# Fitting a minibinder to a DUF535 protein

How can a small helical protein cover oily side chains while satisfying the charges around them? This site, on a DUF535 domain-containing protein from Massilia, mixes aromatic patches with clustered arginines and scattered acids.

Target sequence: MIIARLTQRWHALRRWRAHQSPDSHARFEETTFNRAYRDAVHGSAGLILWQHDGEHGRFALQLRTAQRDDSQHGLTLTLLANDAVLHRLSWTWADGAQLALPVASVPLVTHNAGLWRNAGPAFDAFERAFPNNSPSFFAFAALQGAAQALGIDRVLALRATAHPTYQADQHATFESGYDGFWRILGGAEYDARHYQITLPFYLKPLADMPSKHRKRAAQRRDQWRAIGEAARTALLHYMAPVATTAAAARAPTTAQA

Starting binder: MRDRKIIQKLYELFKEMLQEVDIDPEDRPNIWDYFMKFLEKEDNEELIKRFKRFFKKLAKDFDDEKKKIFRKFYKEFVILIKEDEE

All structures and outcomes here come from computation, and none is measured. Each trial mutates the best binder so far, called the reference.

## Trial 1: proline 29 to serine, methionine 36 to phenylalanine

In the binder's second helix, Pro29 rests against target Phe137, Phe181 and Ile184, and Met36 against Trp116. Do these mutations make the binder stick better?

Result: No, predicted binding is worse. The binder shifts, Ser29 loses Ile184, and Phe36 meets target Ala172 and Ser176 instead of Trp116. Either loss of nonpolar contact could be responsible.

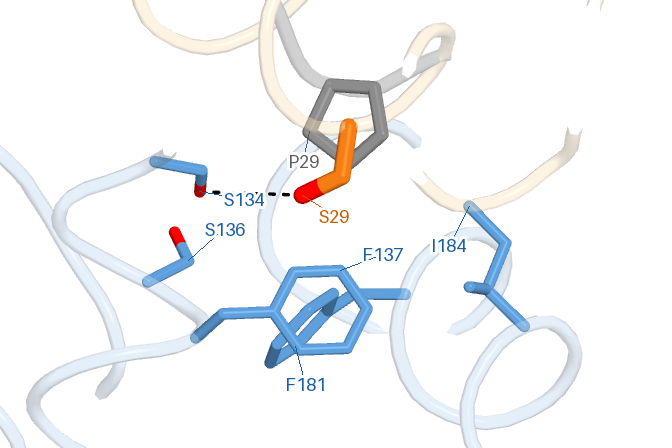
Proline 29 to serine near target Phe137, Phe181 and Ile184, with the old side chain gray, the new orange and target residues blue. In every panel, a dashed line is a polar contact in that particular model; the description keeps to bonds found in a majority of the models.

## Trial 2: glutamate 26 to methionine, aspartate 27 to serine

Early in that helix, Glu26 forms salt bridges with target Arg220 and Arg221 and touches Trp224, while Asp27 pairs with Arg216 and Arg220. Does replacing both weaken or strengthen binding?

Result: It greatly weakens predicted binding. No reliable binding arrangement emerges, probably because the arginines lose two negative partners.

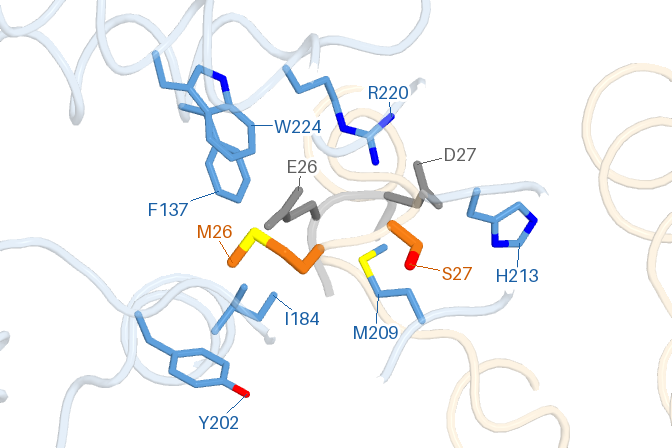
Glutamate 26 to methionine and aspartate 27 to serine, near target Arg220 and Trp224.

## Trial 3: aspartate 27 to asparagine, aspartate 61 to serine

Binder Asp27 bridges to the arginines, and Asp61, in a loop, touches target Lys212. Is this variant likely to gain or lose affinity?

Result: It is predicted to lose a great deal, and cannot be placed confidently on the target. Removing negative charge beside basic residues is a plausible cause.

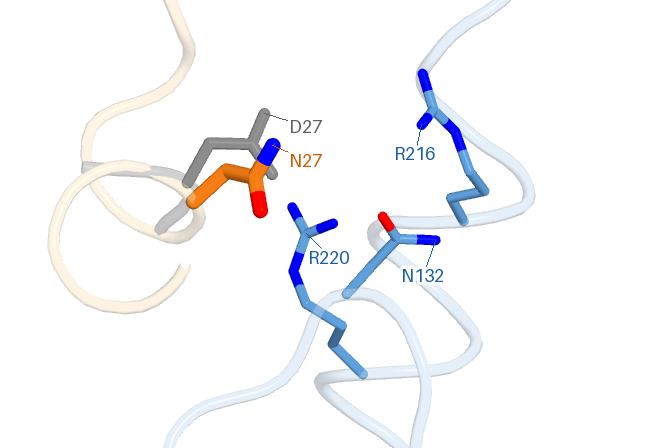
Aspartate 27 to asparagine, near target Asn132, Arg216 and Arg220.

## Trial 4: proline 29 to glutamine, asparagine 30 to valine

Binder Pro29 occupies the nonpolar patch, and Asn30 hydrogen-bonds to the backbone of target Asn133. How does this pair rate?

Result: Neutral for predicted binding. Gln29 keeps both phenylalanines and trades Ile184 for a hydrogen bond to target Ser176's backbone, while Val30 lies against Asn132 and Asn133. Gains may offset losses.

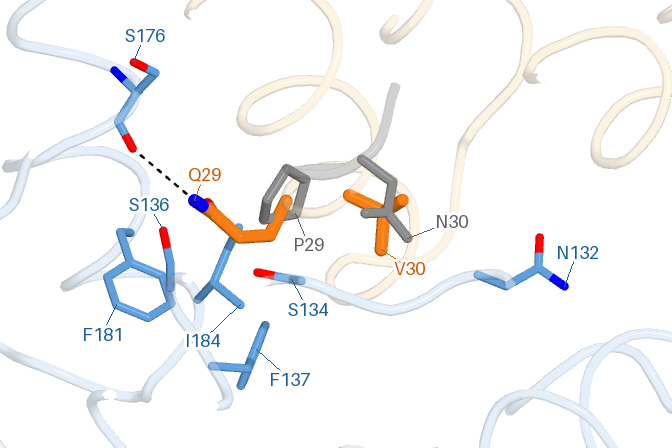
Proline 29 to glutamine and asparagine 30 to valine, near target Asn132, Phe137 and Ser176.

## Trial 5: aspartate 27 to asparagine

Now only Asp27, the partner of target Arg216 and Arg220, changes. Does the binder hold on more or less avidly?

Result: Less avidly, the prediction says. Asn27 merely grazes target Asn132 and Arg220. Asparagine is similar in size but uncharged, so the missing salt bridges probably explain the loss. The steeper fall in trial 3 suggests that binder Asp61 also contributes.

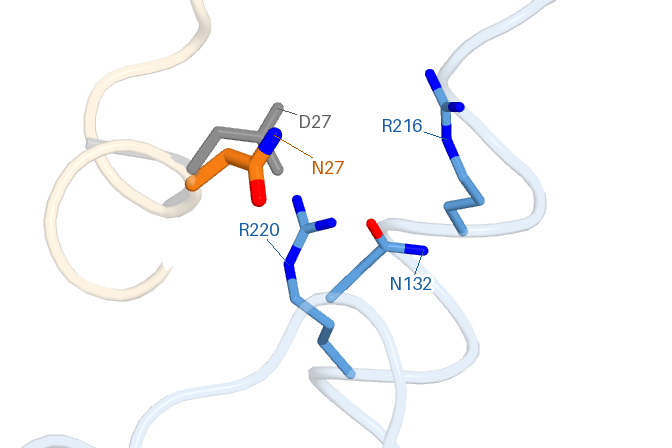
Aspartate 27 to asparagine, beside target Arg216 and Arg220.

## Trial 6: tyrosine 34 to lysine

Tyr34, in the binder's second helix, has no consistent target contact. True or false: would this variant outperform the reference?

Result: True, it is predicted to bind better. Lys34 forms a salt bridge with target Glu127, which also gains a hydrogen bond from binder Asn30. Engaging an idle position probably helps, although salt bridges elsewhere disappear. This variant becomes the reference.

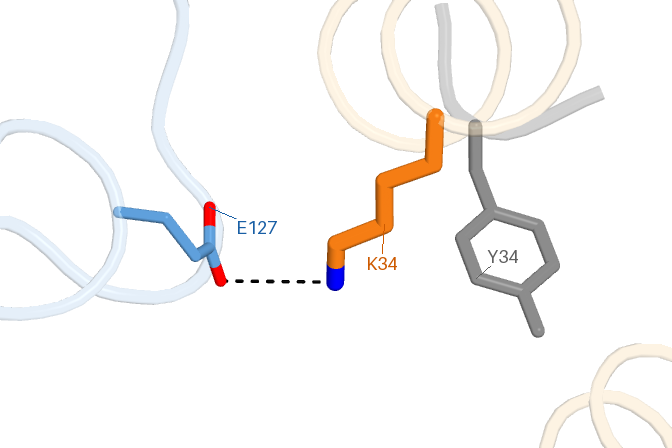
Tyrosine 34 to lysine, beside target Glu127.

## Trial 7: arginine 4 to tyrosine, glutamate 26 to aspartate

Arg4, in the binder's first helix, pairs with target Asp169, and Glu26 with Arg220 and Arg221. Do these mutations improve binding?

Result: No, predicted binding is far worse. Tyr4 swaps its salt bridge for hydrogen bonds to the backbone of target Asp169 and Gln170. Asp26 keeps Arg221 but loses Arg220, perhaps because it is a carbon shorter. Either mutation could be at fault.

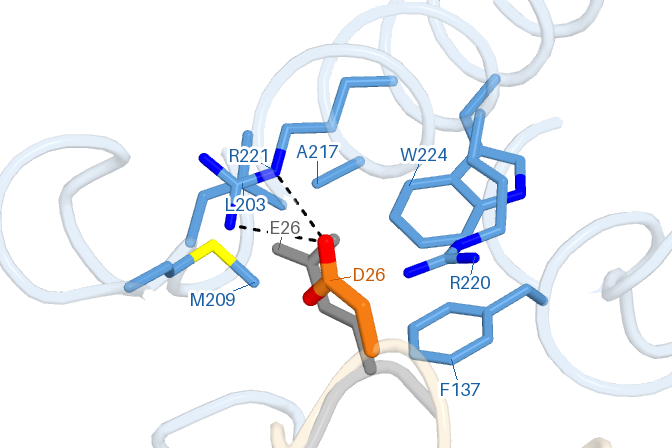
Glutamate 26 to aspartate, near target Arg220, Arg221 and Trp224.

## Trial 8: glutamate 26 to lysine

This reverses the binder's charge beside target Arg220, Arg221 and Trp224. Does it weaken or strengthen binding?

Result: It sharply weakens modelled binding, leaving no dependable structure for the complex. Lysine cannot replace the salt bridges and probably repels the arginines.

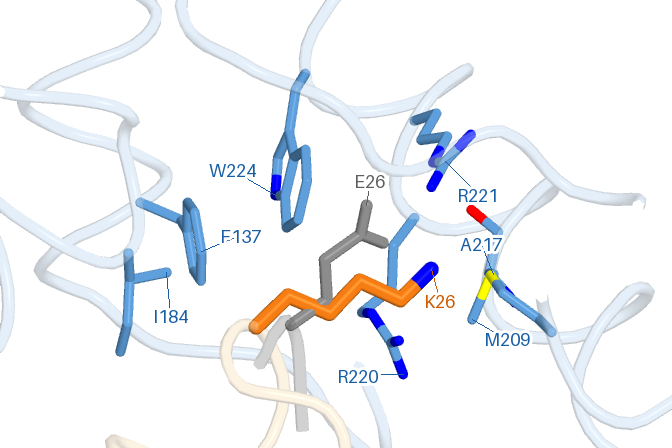
Glutamate 26 to lysine, overlaid on the reference pose near target Arg220 and Arg221.

## Trial 9: glutamate 12 to leucine, lysine 34 to valine

In the reference, first-helix Glu12 touches target Ala172, and Lys34 pairs with Glu127. Is affinity likely to rise or fall?

Result: Neither, as predicted affinity holds. Leu12 makes no lasting contact, Val34 meets target Phe123, and binder Lys37 takes over Glu127, which may compensate. The reference keeps Lys34.

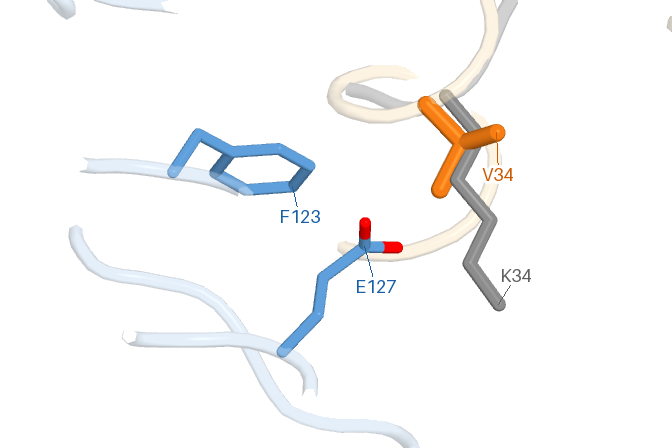
Lysine 34 to valine, near target Phe123 and Glu127.

## Trial 10: proline 29 to isoleucine

Binder Pro29 sits on target Phe137, Phe181 and Ile184. How does another nonpolar residue rate here?

Result: Harmful, according to the prediction. Ile29 touches the same residues, so local contacts do not explain the loss. Binder Gln8 and Tyr11 lose contacts, suggesting that the branched side chain disturbs how the first helix sits.

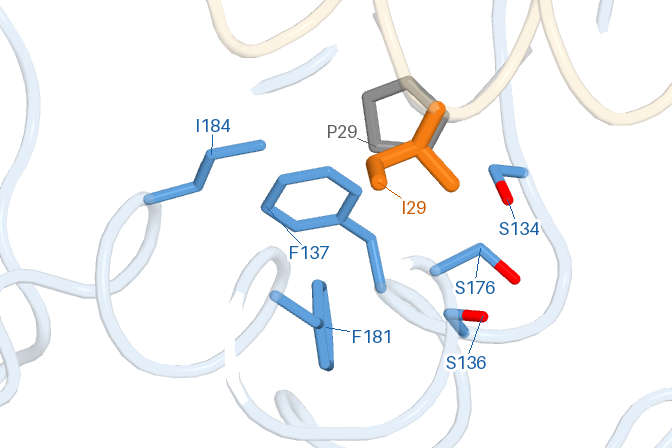
Proline 29 to isoleucine, near target Phe137, Phe181 and Ile184.

## Trial 11: glutamate 26 to alanine, proline 29 to tyrosine

Binder Glu26 holds target Arg220 and Arg221, while Pro29 covers the neighbouring nonpolar patch. After both mutations, is binding more or less avid?

Result: Far less avid, as computed. Ala26 forms no salt bridges, Tyr29 spreads onto target Ser134 and Ser136, and the binder shifts. Both lost charge and added bulk may contribute.

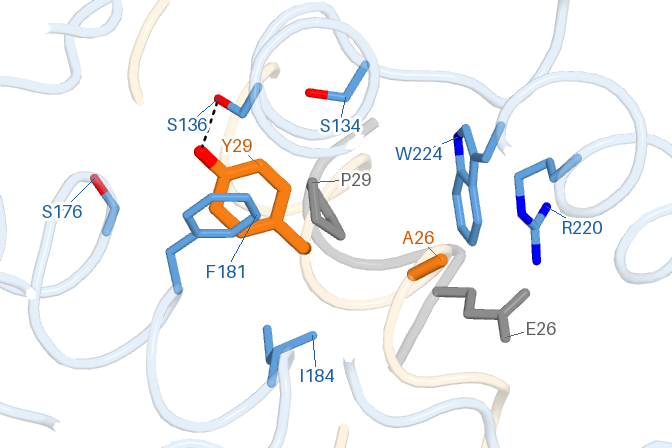
Proline 29 to tyrosine and glutamate 26 to alanine, near target Ser136, Phe181 and Arg220.

## Trial 12: glutamine 8 to aspartate, proline 29 to lysine

The binder's first-helix Gln8 touches target Asp169 and Ala172, and Pro29 the nonpolar patch. True or false: would this variant beat the reference?

Result: False, it is expected to underperform. Asp8 hydrogen-bonds to the backbone of target His171 and Ala172, and Lys29 to Ser176. However, Lys29 loses Ile184, and binder Asn30 and Lys34 lose polar contacts. Placing a charge against phenylalanines may be costly, though neither mutation is tested alone.

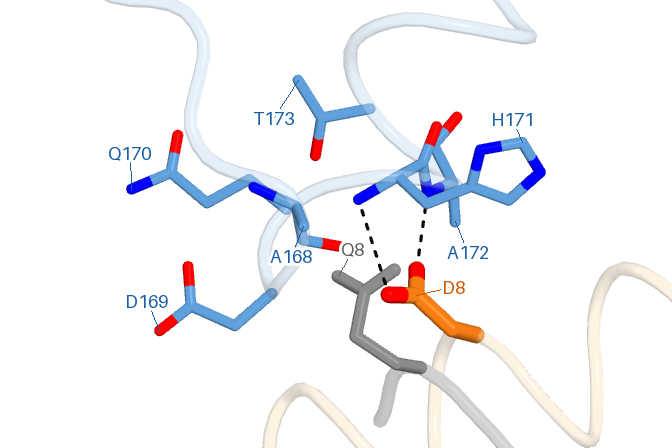
Glutamine 8 to aspartate, near target Asp169, His171 and Ala172.

## Trial 13: glutamine 8 to arginine, glutamate 12 to isoleucine

Both binder residues touch target Ala172, and Gln8 also reaches Asp169. Does replacing them make the binder stick better?

Result: No, predicted binding stays roughly where it was. Arg8 only brushes Asp169, and Ile12 Ala172, suggesting that these positions contribute little. Binder Lys34 also loses its salt bridge without evident cost.

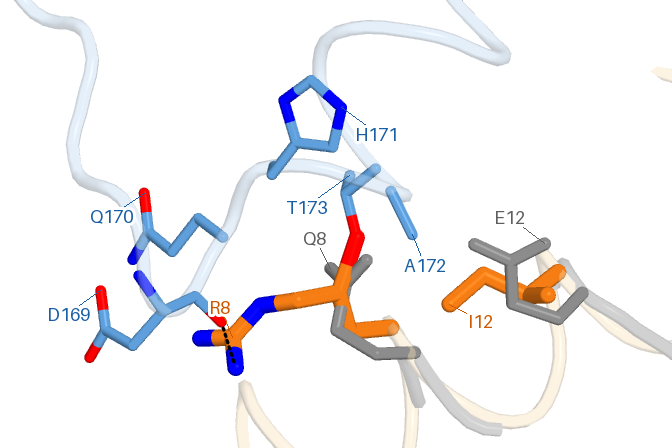
Glutamine 8 to arginine and glutamate 12 to isoleucine, near target Asp169 and Ala172.

## Trial 14: tryptophan 32 to glutamate, lysine 37 to phenylalanine

On the binder's second helix, Trp32 leans on target Ser176, and Lys37 pairs with Asp124. Do these mutations weaken or strengthen binding?

Result: They strengthen predicted binding. Glu32 hydrogen-bonds to Ser176, Phe37 settles against target Trp116, Gly120 and Phe123, and binder Glu40 regains a salt bridge with target Arg117. Matching polar with polar and aromatic with aromatic plausibly helps, but the credit cannot be divided. Both mutations enter the reference.

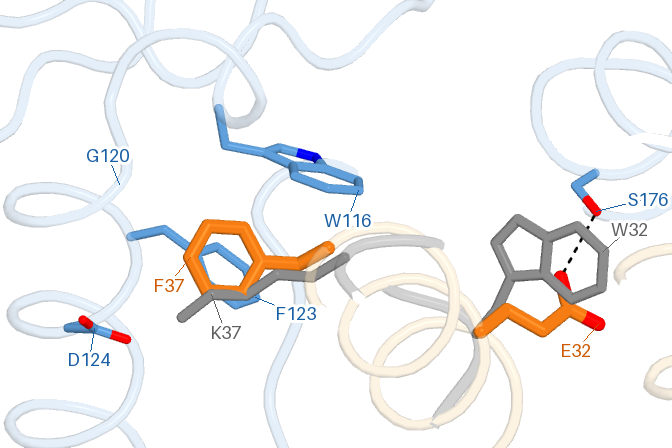
Lysine 37 to phenylalanine and tryptophan 32 to glutamate, near target Trp116, Phe123 and Ser176.

## Trial 15: asparagine 30 to valine

Binder Asn30 touches target Asn132 and Asn133, hydrogen-bonding to Glu127 and the Asn133 backbone. Is this variant likely to gain or lose affinity?

Result: Neither, with computed affinity about level. Val30 keeps the packing without the hydrogen bonds, so those bonds may add little beyond what water offers. Asn30 stays.

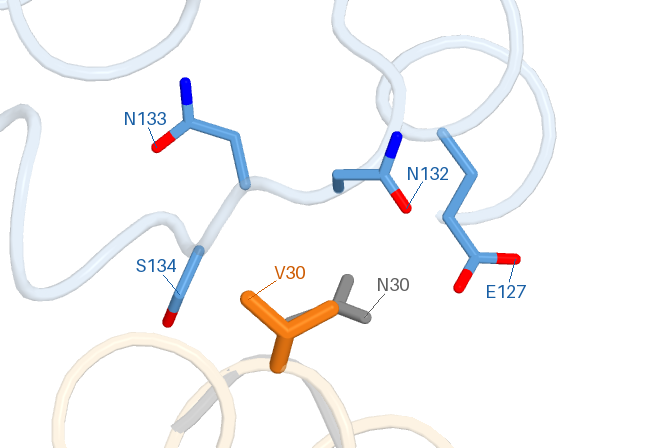
Asparagine 30 to valine, near target Glu127, Asn132 and Asn133.

## Trial 16: glutamate 26 to aspartate, glutamate 32 to arginine

Binder Glu26 engages target Arg220, Arg221 and Trp224, and Glu32 bonds to Ser176. How do these mutations rate?

Result: Very harmful to predicted binding. The binder shifts, Asp26 retains only Arg221, and Arg32 skims target Ser176, Gly180 and Ile184. The echo of trial 7 casts suspicion on the shorter acid, although neither trial isolates it.

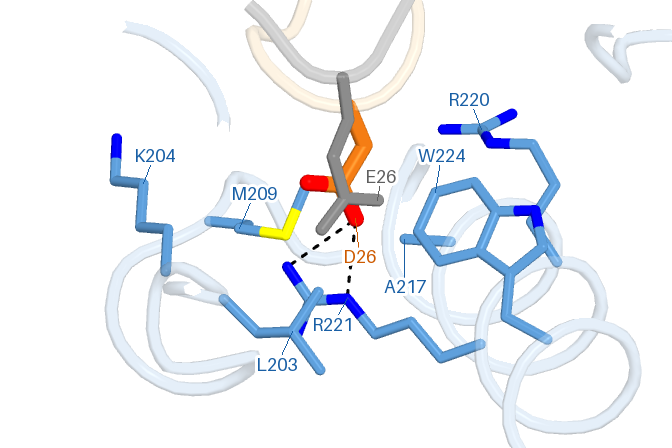
Glutamate 26 to aspartate, beside target Arg220, Arg221 and Trp224.

## What this target wants

The best design comes from trial 14 and is predicted to bind far better than the start. It carries tryptophan 32 to glutamate, tyrosine 34 to lysine and lysine 37 to phenylalanine.

Final binder: MRDRKIIQKLYELFKEMLQEVDIDPEDRPNIEDKFMFFLEKEDNEELIKRFKRFFKKLAKDFDDEKKKIFRKFYKEFVILIKEDEE

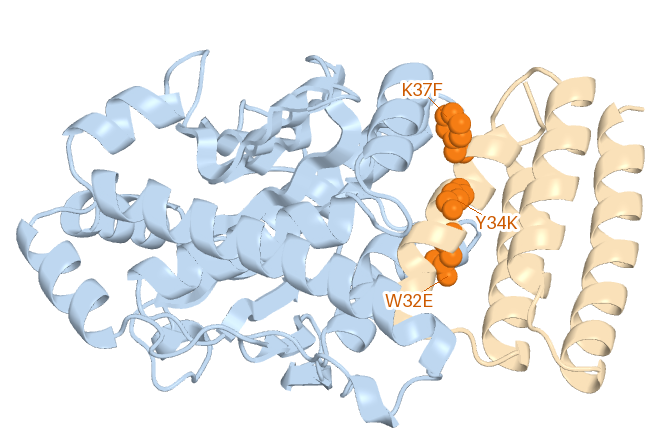
The final complex, with the target pale blue, the binder pale orange and the mutated Glu32, Lys34 and Phe37 side chains as orange spheres.

Above all, the predictions favor acids facing target Arg216, Arg220 and Arg221: glutamate at binder position 26 and aspartate at 27, probably supported by Asp61. Proline suits position 29 on the nonpolar patch, matched only by glutamine alongside Val30.

Further along the binder, they favor polar Glu32 together with aromatic Phe37, and a residue at 34 that reaches the target, whether lysine or perhaps valine. Positions 8, 12 and 30 tolerate some substitutions.

The predictions argue against neutralizing or reversing the acids at 26 and 27, and probably against shortening Glu26 or putting a branched, aromatic or positive side chain at 29.